Scientist: The starting design is a 74-residue minibinder against an ArsR/SmtB family transcription factor from Actinoplanes.

Target: MPAARTRPVNPADCAADPAGPPLARIDAEQLARLFKALSDPTRLQILSVIEASATGEACVCDLTEPFNMTQPAISHHLRTLVDAGLLNRDKRGSWAWYSLVPDRVAFVRDLLPGSASQRAAA

Starting binder: SREAIRELREVVRKEREETEALAQSPEMDAFFAELAKQMGDEPAVKRLKSAVKSVLRRQANEYYQVEKALEALE

Structure prediction before any mutation:
């Protein structure tokens, strides 16, 4: 009888739909949104700030001063990150709060095995 | 608030330009070339790359329409 050992990770387990072929099921719309979201240095810095925060989240009100941007401008960047699936948005009273989507970040890292990360770093 | 609209239009313009540049970037081509080696299915990866570039070009056009709408509000 097979042990409880997990099989090595295969592409189907990392895909959005484990029942289908991994590559044929990748939504080009979502992948395009991820590429776009990750190509802007300001958005990468916003993600970093949220990741580093003590609570794992940030209010749009906390982001205007560090980035020297108006609230509509910051909100546009945050919306782009939410549309890409990289942030969750949670409205609390009159303010929206944003947190990382950890499994989406892990999915992108596993799909993009180094060359994309190297380009982003360059 | 008119200044805020202008700043948002400038952000959207930068988004459009970045999206256009990304759709033609050699870095994206290199990413998909590496993905094809990793997955072993070059025709499927080429179809995916074409689809992604097509979506990016459509998104850039949508940003352009937003820029026009914001300009009308200034």

How does it sit?

Colleague: The structures and outcomes here are all computed, with nothing measured at the bench. Binder helix 1 lies along target Thr70, Ala73 and His76 and reaches Arg43. Helix 2 covers target Phe35, and helix 3 follows the target from Leu23 to Lys36.

Scientist: Binder Val52 rests against target Ala28, Leu31 and Ala32. What does p.Val52Ile do?

Colleague: The candidate ranks lower than the start. It cannot be placed reliably on the target, so contacts offer no explanation.

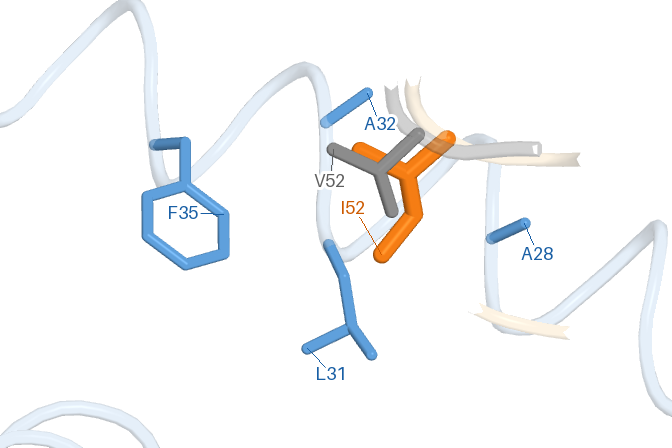
p.Val52Ile near target Ala28, Leu31, Ala32 and Phe35, with the old side chain gray, the new one orange and target residues blue. These views use one predicted model apiece and draw its polar contacts as dashes; some don't hold up in repeat predictions, and the text doesn't count them.

Scientist: And p.Glu15Asp? The glutamate pairs with target Arg43, touches His76 and sits near the like-charged Asp40.

Colleague: Computed binding goes up sharply, making this the best design so far, on which we build. Asp15 keeps the salt bridge, remains near target Asp40 and now hydrogen-bonds to His76. Binder Val52 also reaches target Phe35. The shorter side chain probably positions its carboxylate to serve both arginine and histidine.

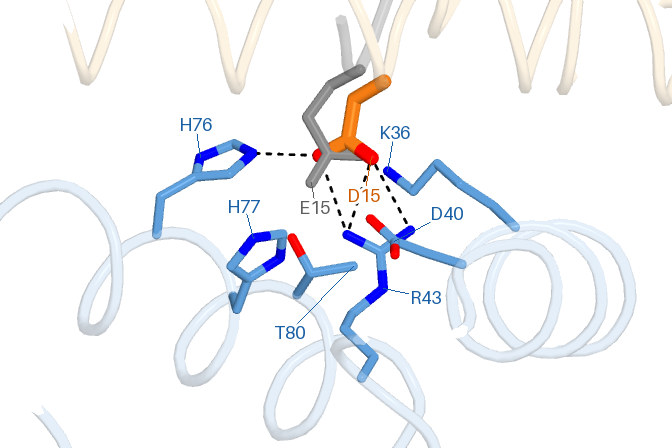
p.Glu15Asp with target Asp40, Arg43 and His76.

Scientist: With Val52 now touching target Phe35 too, what about p.Val52Ile?

Colleague: It is expected to be a much weaker binder. Ile52 keeps target Ala28, Leu31 and Ala32 but loses Phe35. The extra bulk may fit poorly in this setting.

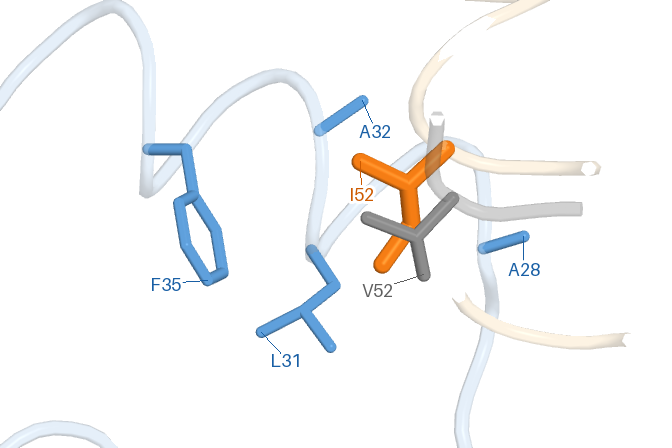
p.Val52Ile beside target Ala28, Leu31, Ala32 and Phe35.

Scientist: Take p.Ala4Pro, p.Leu8Lys and p.Phe31Leu together. Ala4 touches target Thr70, Leu8 meets target Pro72 and His76, and Phe31 meets target Leu31, Phe35, Leu111 and Pro113.

Colleague: That ranks far lower, with no dependable placement. Proline can disrupt a helix, and the other replacements reduce hydrophobic surface, but none can be singled out.

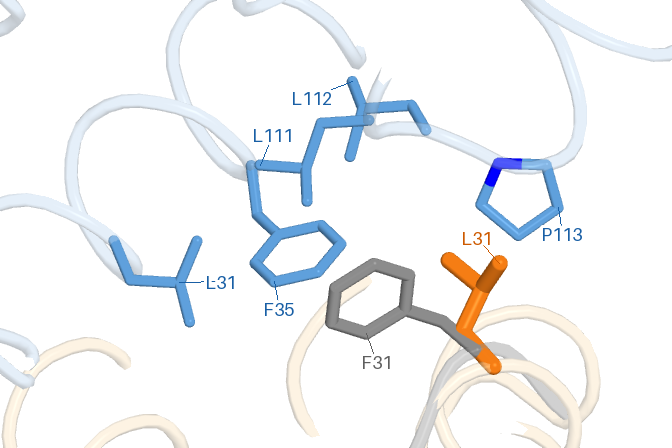
p.Phe31Leu, overlaid on the earlier pose, with target Leu31, Phe35, Leu111 and Pro113.

Scientist: What about p.Glu7Asp, p.Ala44Phe and p.Gln59Ala? Glu7 hydrogen-bonds to target Thr70 and touches Ala73. Ala44 grazes target Leu23, and Gln59 skims target Glu29, Ala32, Arg33 and Lys36.

Colleague: Computed binding goes down. Asp7 touches target Thr70 without hydrogen bonds, Phe44 finds no lasting partner, and Ala59 only brushes target Lys36. Aspartate may be too short here, though its effect is not isolated.

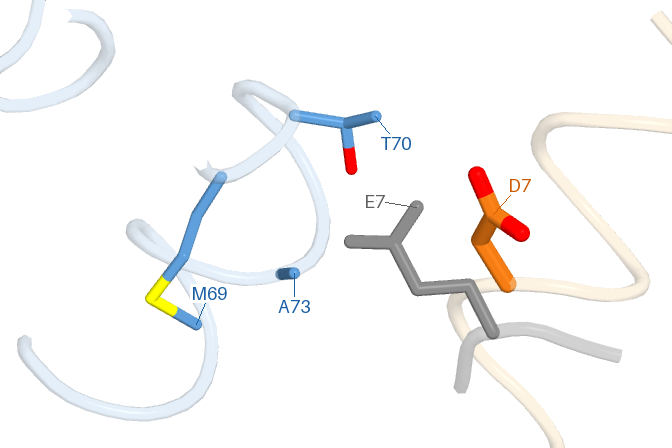
p.Glu7Asp with target Met69, Thr70 and Ala73.

Scientist: And p.Val11Ala, p.Val52Leu and p.Val55Leu? Val11 contacts target His76 and His77, Val52 the target patch around Leu31, and Val55 target Glu29 and Ala32.

Colleague: This candidate is much less likely to bind, by the model, and its position is uncertain. The leucines might crowd target Ala32, or the alanine might leave a gap.

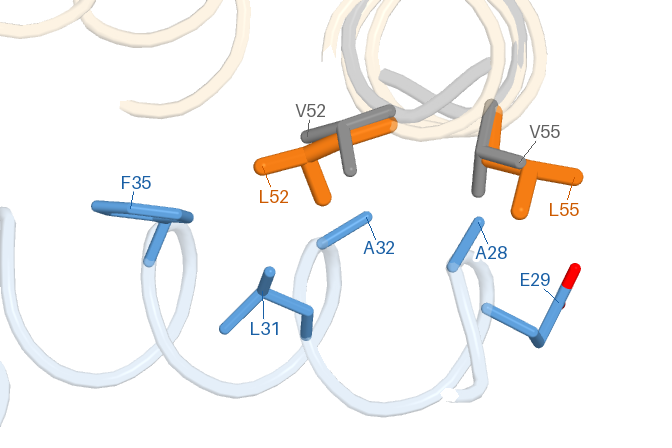
p.Val52Leu and p.Val55Leu, overlaid on the earlier pose, with target Ala28, Glu29, Leu31, Ala32 and Phe35.

Scientist: Binder Leu48 lies against target Ile26 and Ala28. How does p.Leu48Ile fare?

Colleague: It is predicted to be deleterious. Ile48 keeps target Ile26 and trades Ala28 for Leu23, which does not obviously explain the drop.

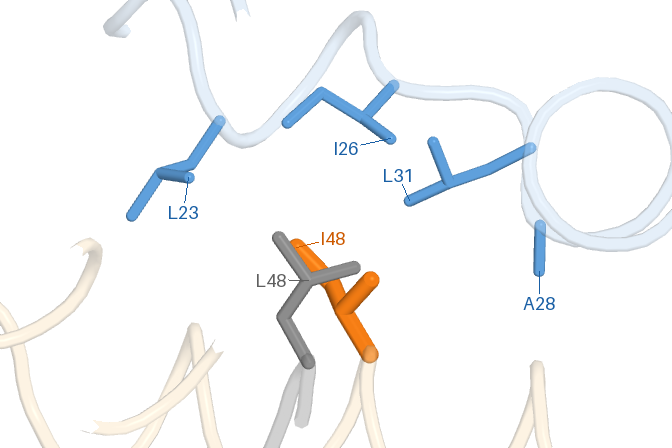
p.Leu48Ile with target Leu23, Ile26, Ala28 and Leu31.

Scientist: Consider p.Leu22Ala, p.Val45Leu and p.Tyr63Phe. Leu22 touches target Phe35, Val45 grazes target Leu23, and Tyr63 hydrogen-bonds to target Lys36.

Colleague: The combination ranks lower. Leu45 sits more fully against target Leu23, and Phe63 touches target Lys36 and His76 but lacks the hydrogen bond. Target Phe35 loses binder Phe32 and is only grazed by Ala22. Those losses may outweigh the gains.

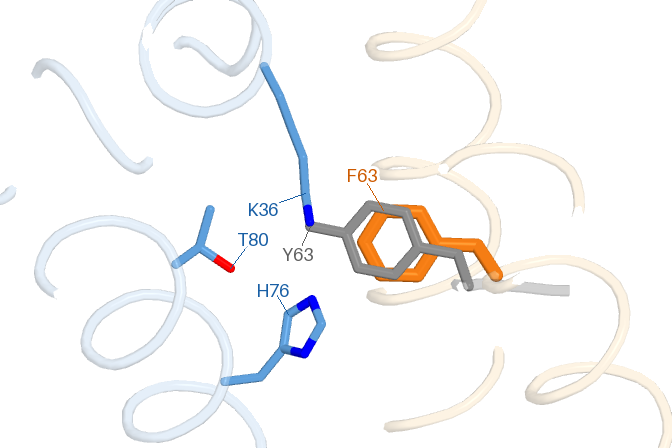
p.Tyr63Phe with target Lys36, His76 and Thr80.

Scientist: Binder Arg58 forms a salt bridge with target Glu29. What happens with p.Arg58Lys?

Colleague: The replacement is predicted to be neutral and is not kept. Lys58 has no persistent target contact, suggesting that this bridge contributes little.

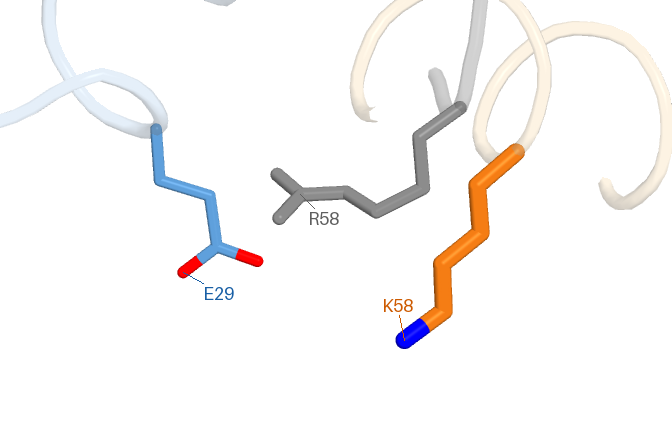
p.Arg58Lys with target Glu29.

Scientist: And p.Val55Ser, where the valine touches target Glu29 and Ala32?

Colleague: It is expected to be a stronger binder and becomes the best design so far. Ser55 hydrogen-bonds to target Glu29, and binder Gln59 gains a hydrogen bond to target Lys36. A small hydroxyl plausibly suits the neighboring carboxylate better than valine's methyl groups.

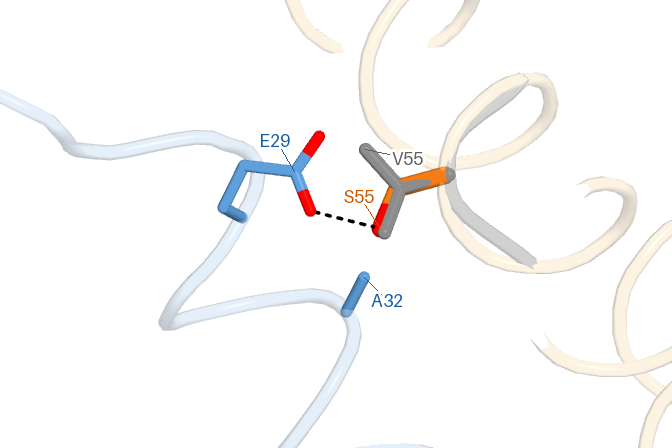
p.Val55Ser with target Glu29 and Ala32, the old binder overlaid on the new pose.

Scientist: What about p.Leu8Ala alone? The leucine leans on target Pro72 and His76.

Colleague: Computed binding goes down steeply. Ala8 makes no stable contact, and binder Glu7 loses its hydrogen bond to the target Thr70 backbone. Although binder Asp15 gains a salt bridge to target Lys36, the start of helix 1 seems less well anchored.

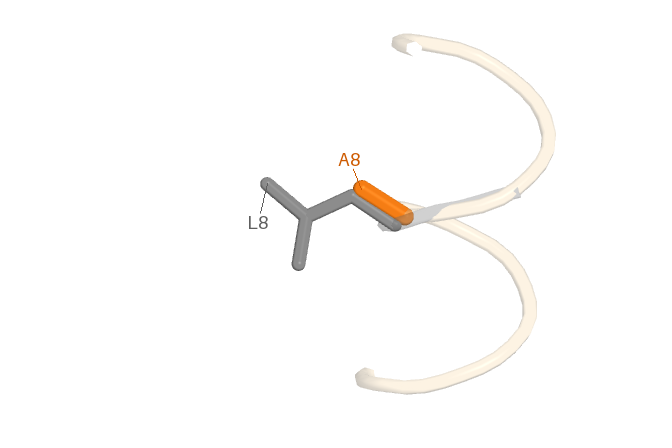
p.Leu8Ala, with the old binder overlaid on the new pose.

Scientist: With Ser55 in the binder, how does p.Val52Ile do? Val52 still meets target Ala28, Leu31, Ala32 and Phe35.

Colleague: It ranks lower. Ile52 retains those neighbors, but binder Phe32 loses target Leu31, perhaps because the larger residue disturbs nearby packing.

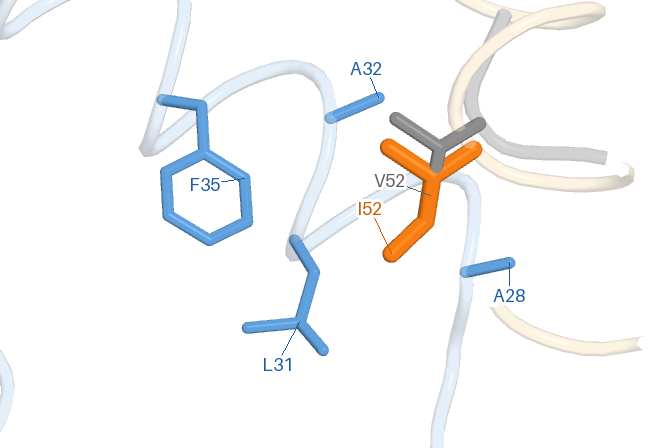
p.Val52Ile among target Ala28, Leu31, Ala32 and Phe35.

Scientist: And p.Leu48Ile on this design, where Leu48 again touches target Ile26 and Ala28?

Colleague: Computed binding is about unchanged, so leucine stays. Ile48 makes the same trade of target Ala28 for Leu23, so its cost apparently depends on the surrounding design.

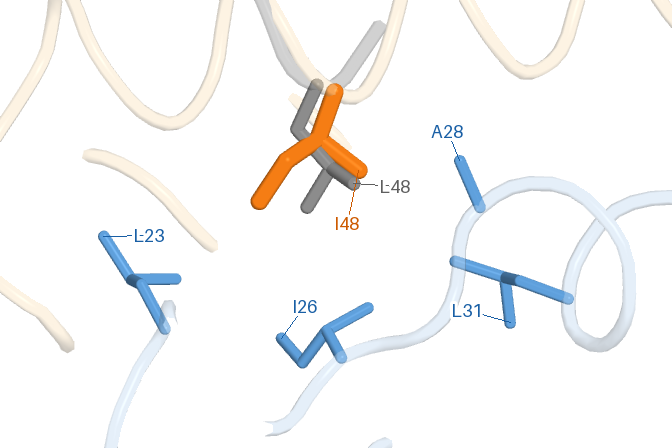
p.Leu48Ile beside target Leu23, Ile26, Ala28 and Leu31.

Scientist: What of p.Leu8Ala, p.Val52Ile and p.Tyr63Asp together? Leu8 touches target Pro72 and His76, and Val52 its usual patch. Tyr63 hydrogen-bonds to target Lys36 and touches His76.

Colleague: The set is predicted to be beneficial and becomes the best design so far. Asp63 forms a salt bridge with target Lys36, which also gains a hydrogen bond to binder Thr19. Ala8 meets target Pro72 and Ala73, while Ile52 keeps the valine's neighbors. Since the first two replacements each rank lower alone, the new charge pair is a tempting explanation. But Asp63 never appears alone, and the three may depend on each other.

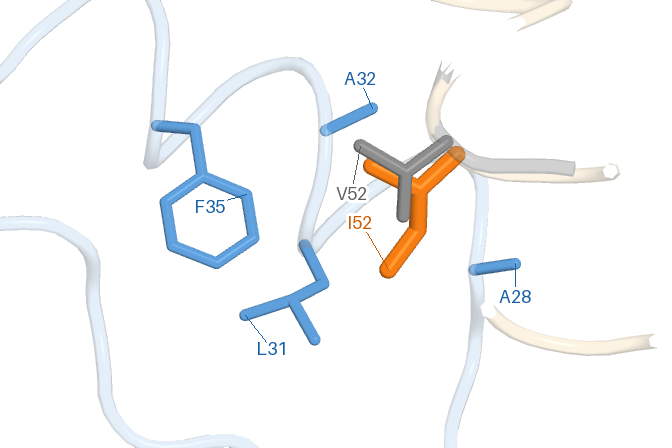
p.Val52Ile with target Ala28, Leu31, Ala32 and Phe35.

Scientist: How about p.Val45Lys, p.Leu56Tyr and p.Glu62Trp? Val45 touches target Leu23, Leu56 meets target Ala32 and Lys36, and Glu62 pairs with target Arg33.

Colleague: By the model, that candidate is far less likely to bind. Lys45 and Trp62 lack steady partners, Tyr56 hydrogen-bonds to the target Ala32 backbone, and the binder shifts. Losing both a hydrophobic contact and a salt bridge probably contributes.

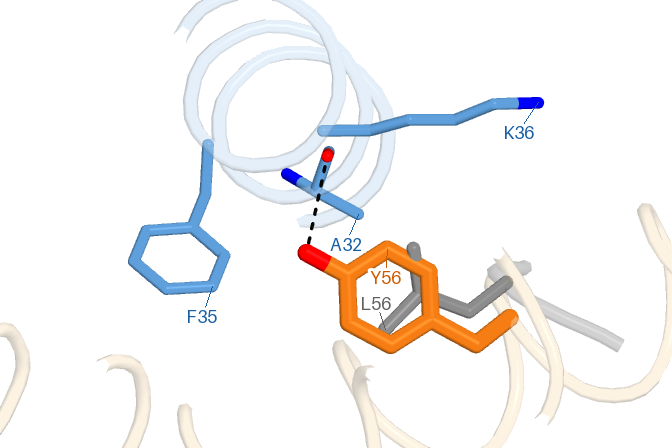
p.Leu56Tyr with target Ala32, Phe35 and Lys36.

Scientist: And p.Thr19Gln, p.Leu56Ala and p.Gln59Arg? All three old residues contact target Lys36, with Leu56 also on target Ala32 and Gln59 on target Arg33.

Colleague: It ranks far lower, and no trustworthy arrangement emerges. Arginine might repel target Arg33 and Lys36, though either accompanying replacement could also be responsible.

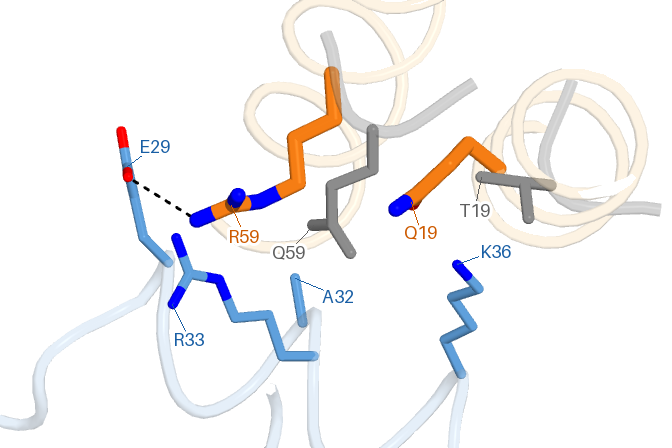
p.Gln59Arg and p.Thr19Gln with target Glu29, Ala32, Arg33 and Lys36.

Scientist: Which design is best overall?

Colleague: The one carrying p.Leu8Ala, p.Glu15Asp, p.Val52Ile, p.Val55Ser and p.Tyr63Asp. It ranks far higher than the start, with a confidently predicted interface.

Its sequence: SREAIREAREVVRKDREETEALAQSPEMDAFFAELAKQMGDEPAVKRLKSAIKSSLRRQANEDYQVEKALEALE

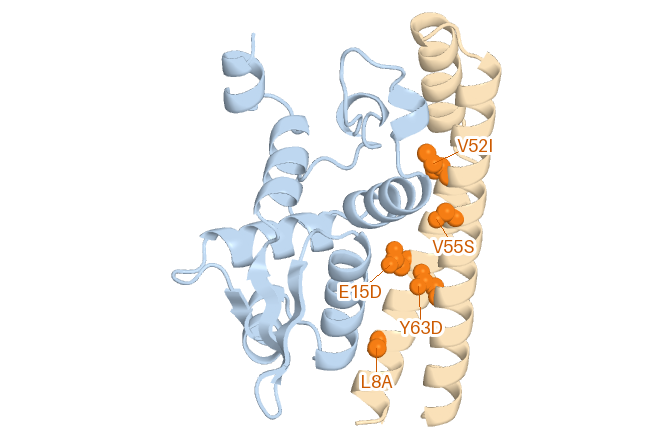
The final complex, with the target pale blue, the binder pale orange and side chains that differ from the start as orange spheres.

Scientist: So what does this target want from a binder?

Colleague: The predictions favor well-placed polar groups around a hydrophobic center. The clearest preferences are a short acid at binder position 15, facing target Arg43 and His76, and a small hydroxyl at 55, facing target Glu29. With less direct support, they favor binder Glu7 reaching target Thr70, binder Glu62 pairing with target Arg33, and binder Thr19 and Asp63 engaging target Lys36. Hydrophobic binder residues at 22, 28, 45, 48, 52 and 56 cover the target surface around Leu23, Ile26, Ala32 and Phe35.

The predictions disfavor shrinking binder Leu8 or enlarging Val52 in isolation, although both are accommodated together with Asp63. More tentatively, because the evidence comes from combined replacements, they argue against uncovering target Phe35, putting a charge against target Leu23, or bringing positive charge near target Arg33 and Lys36.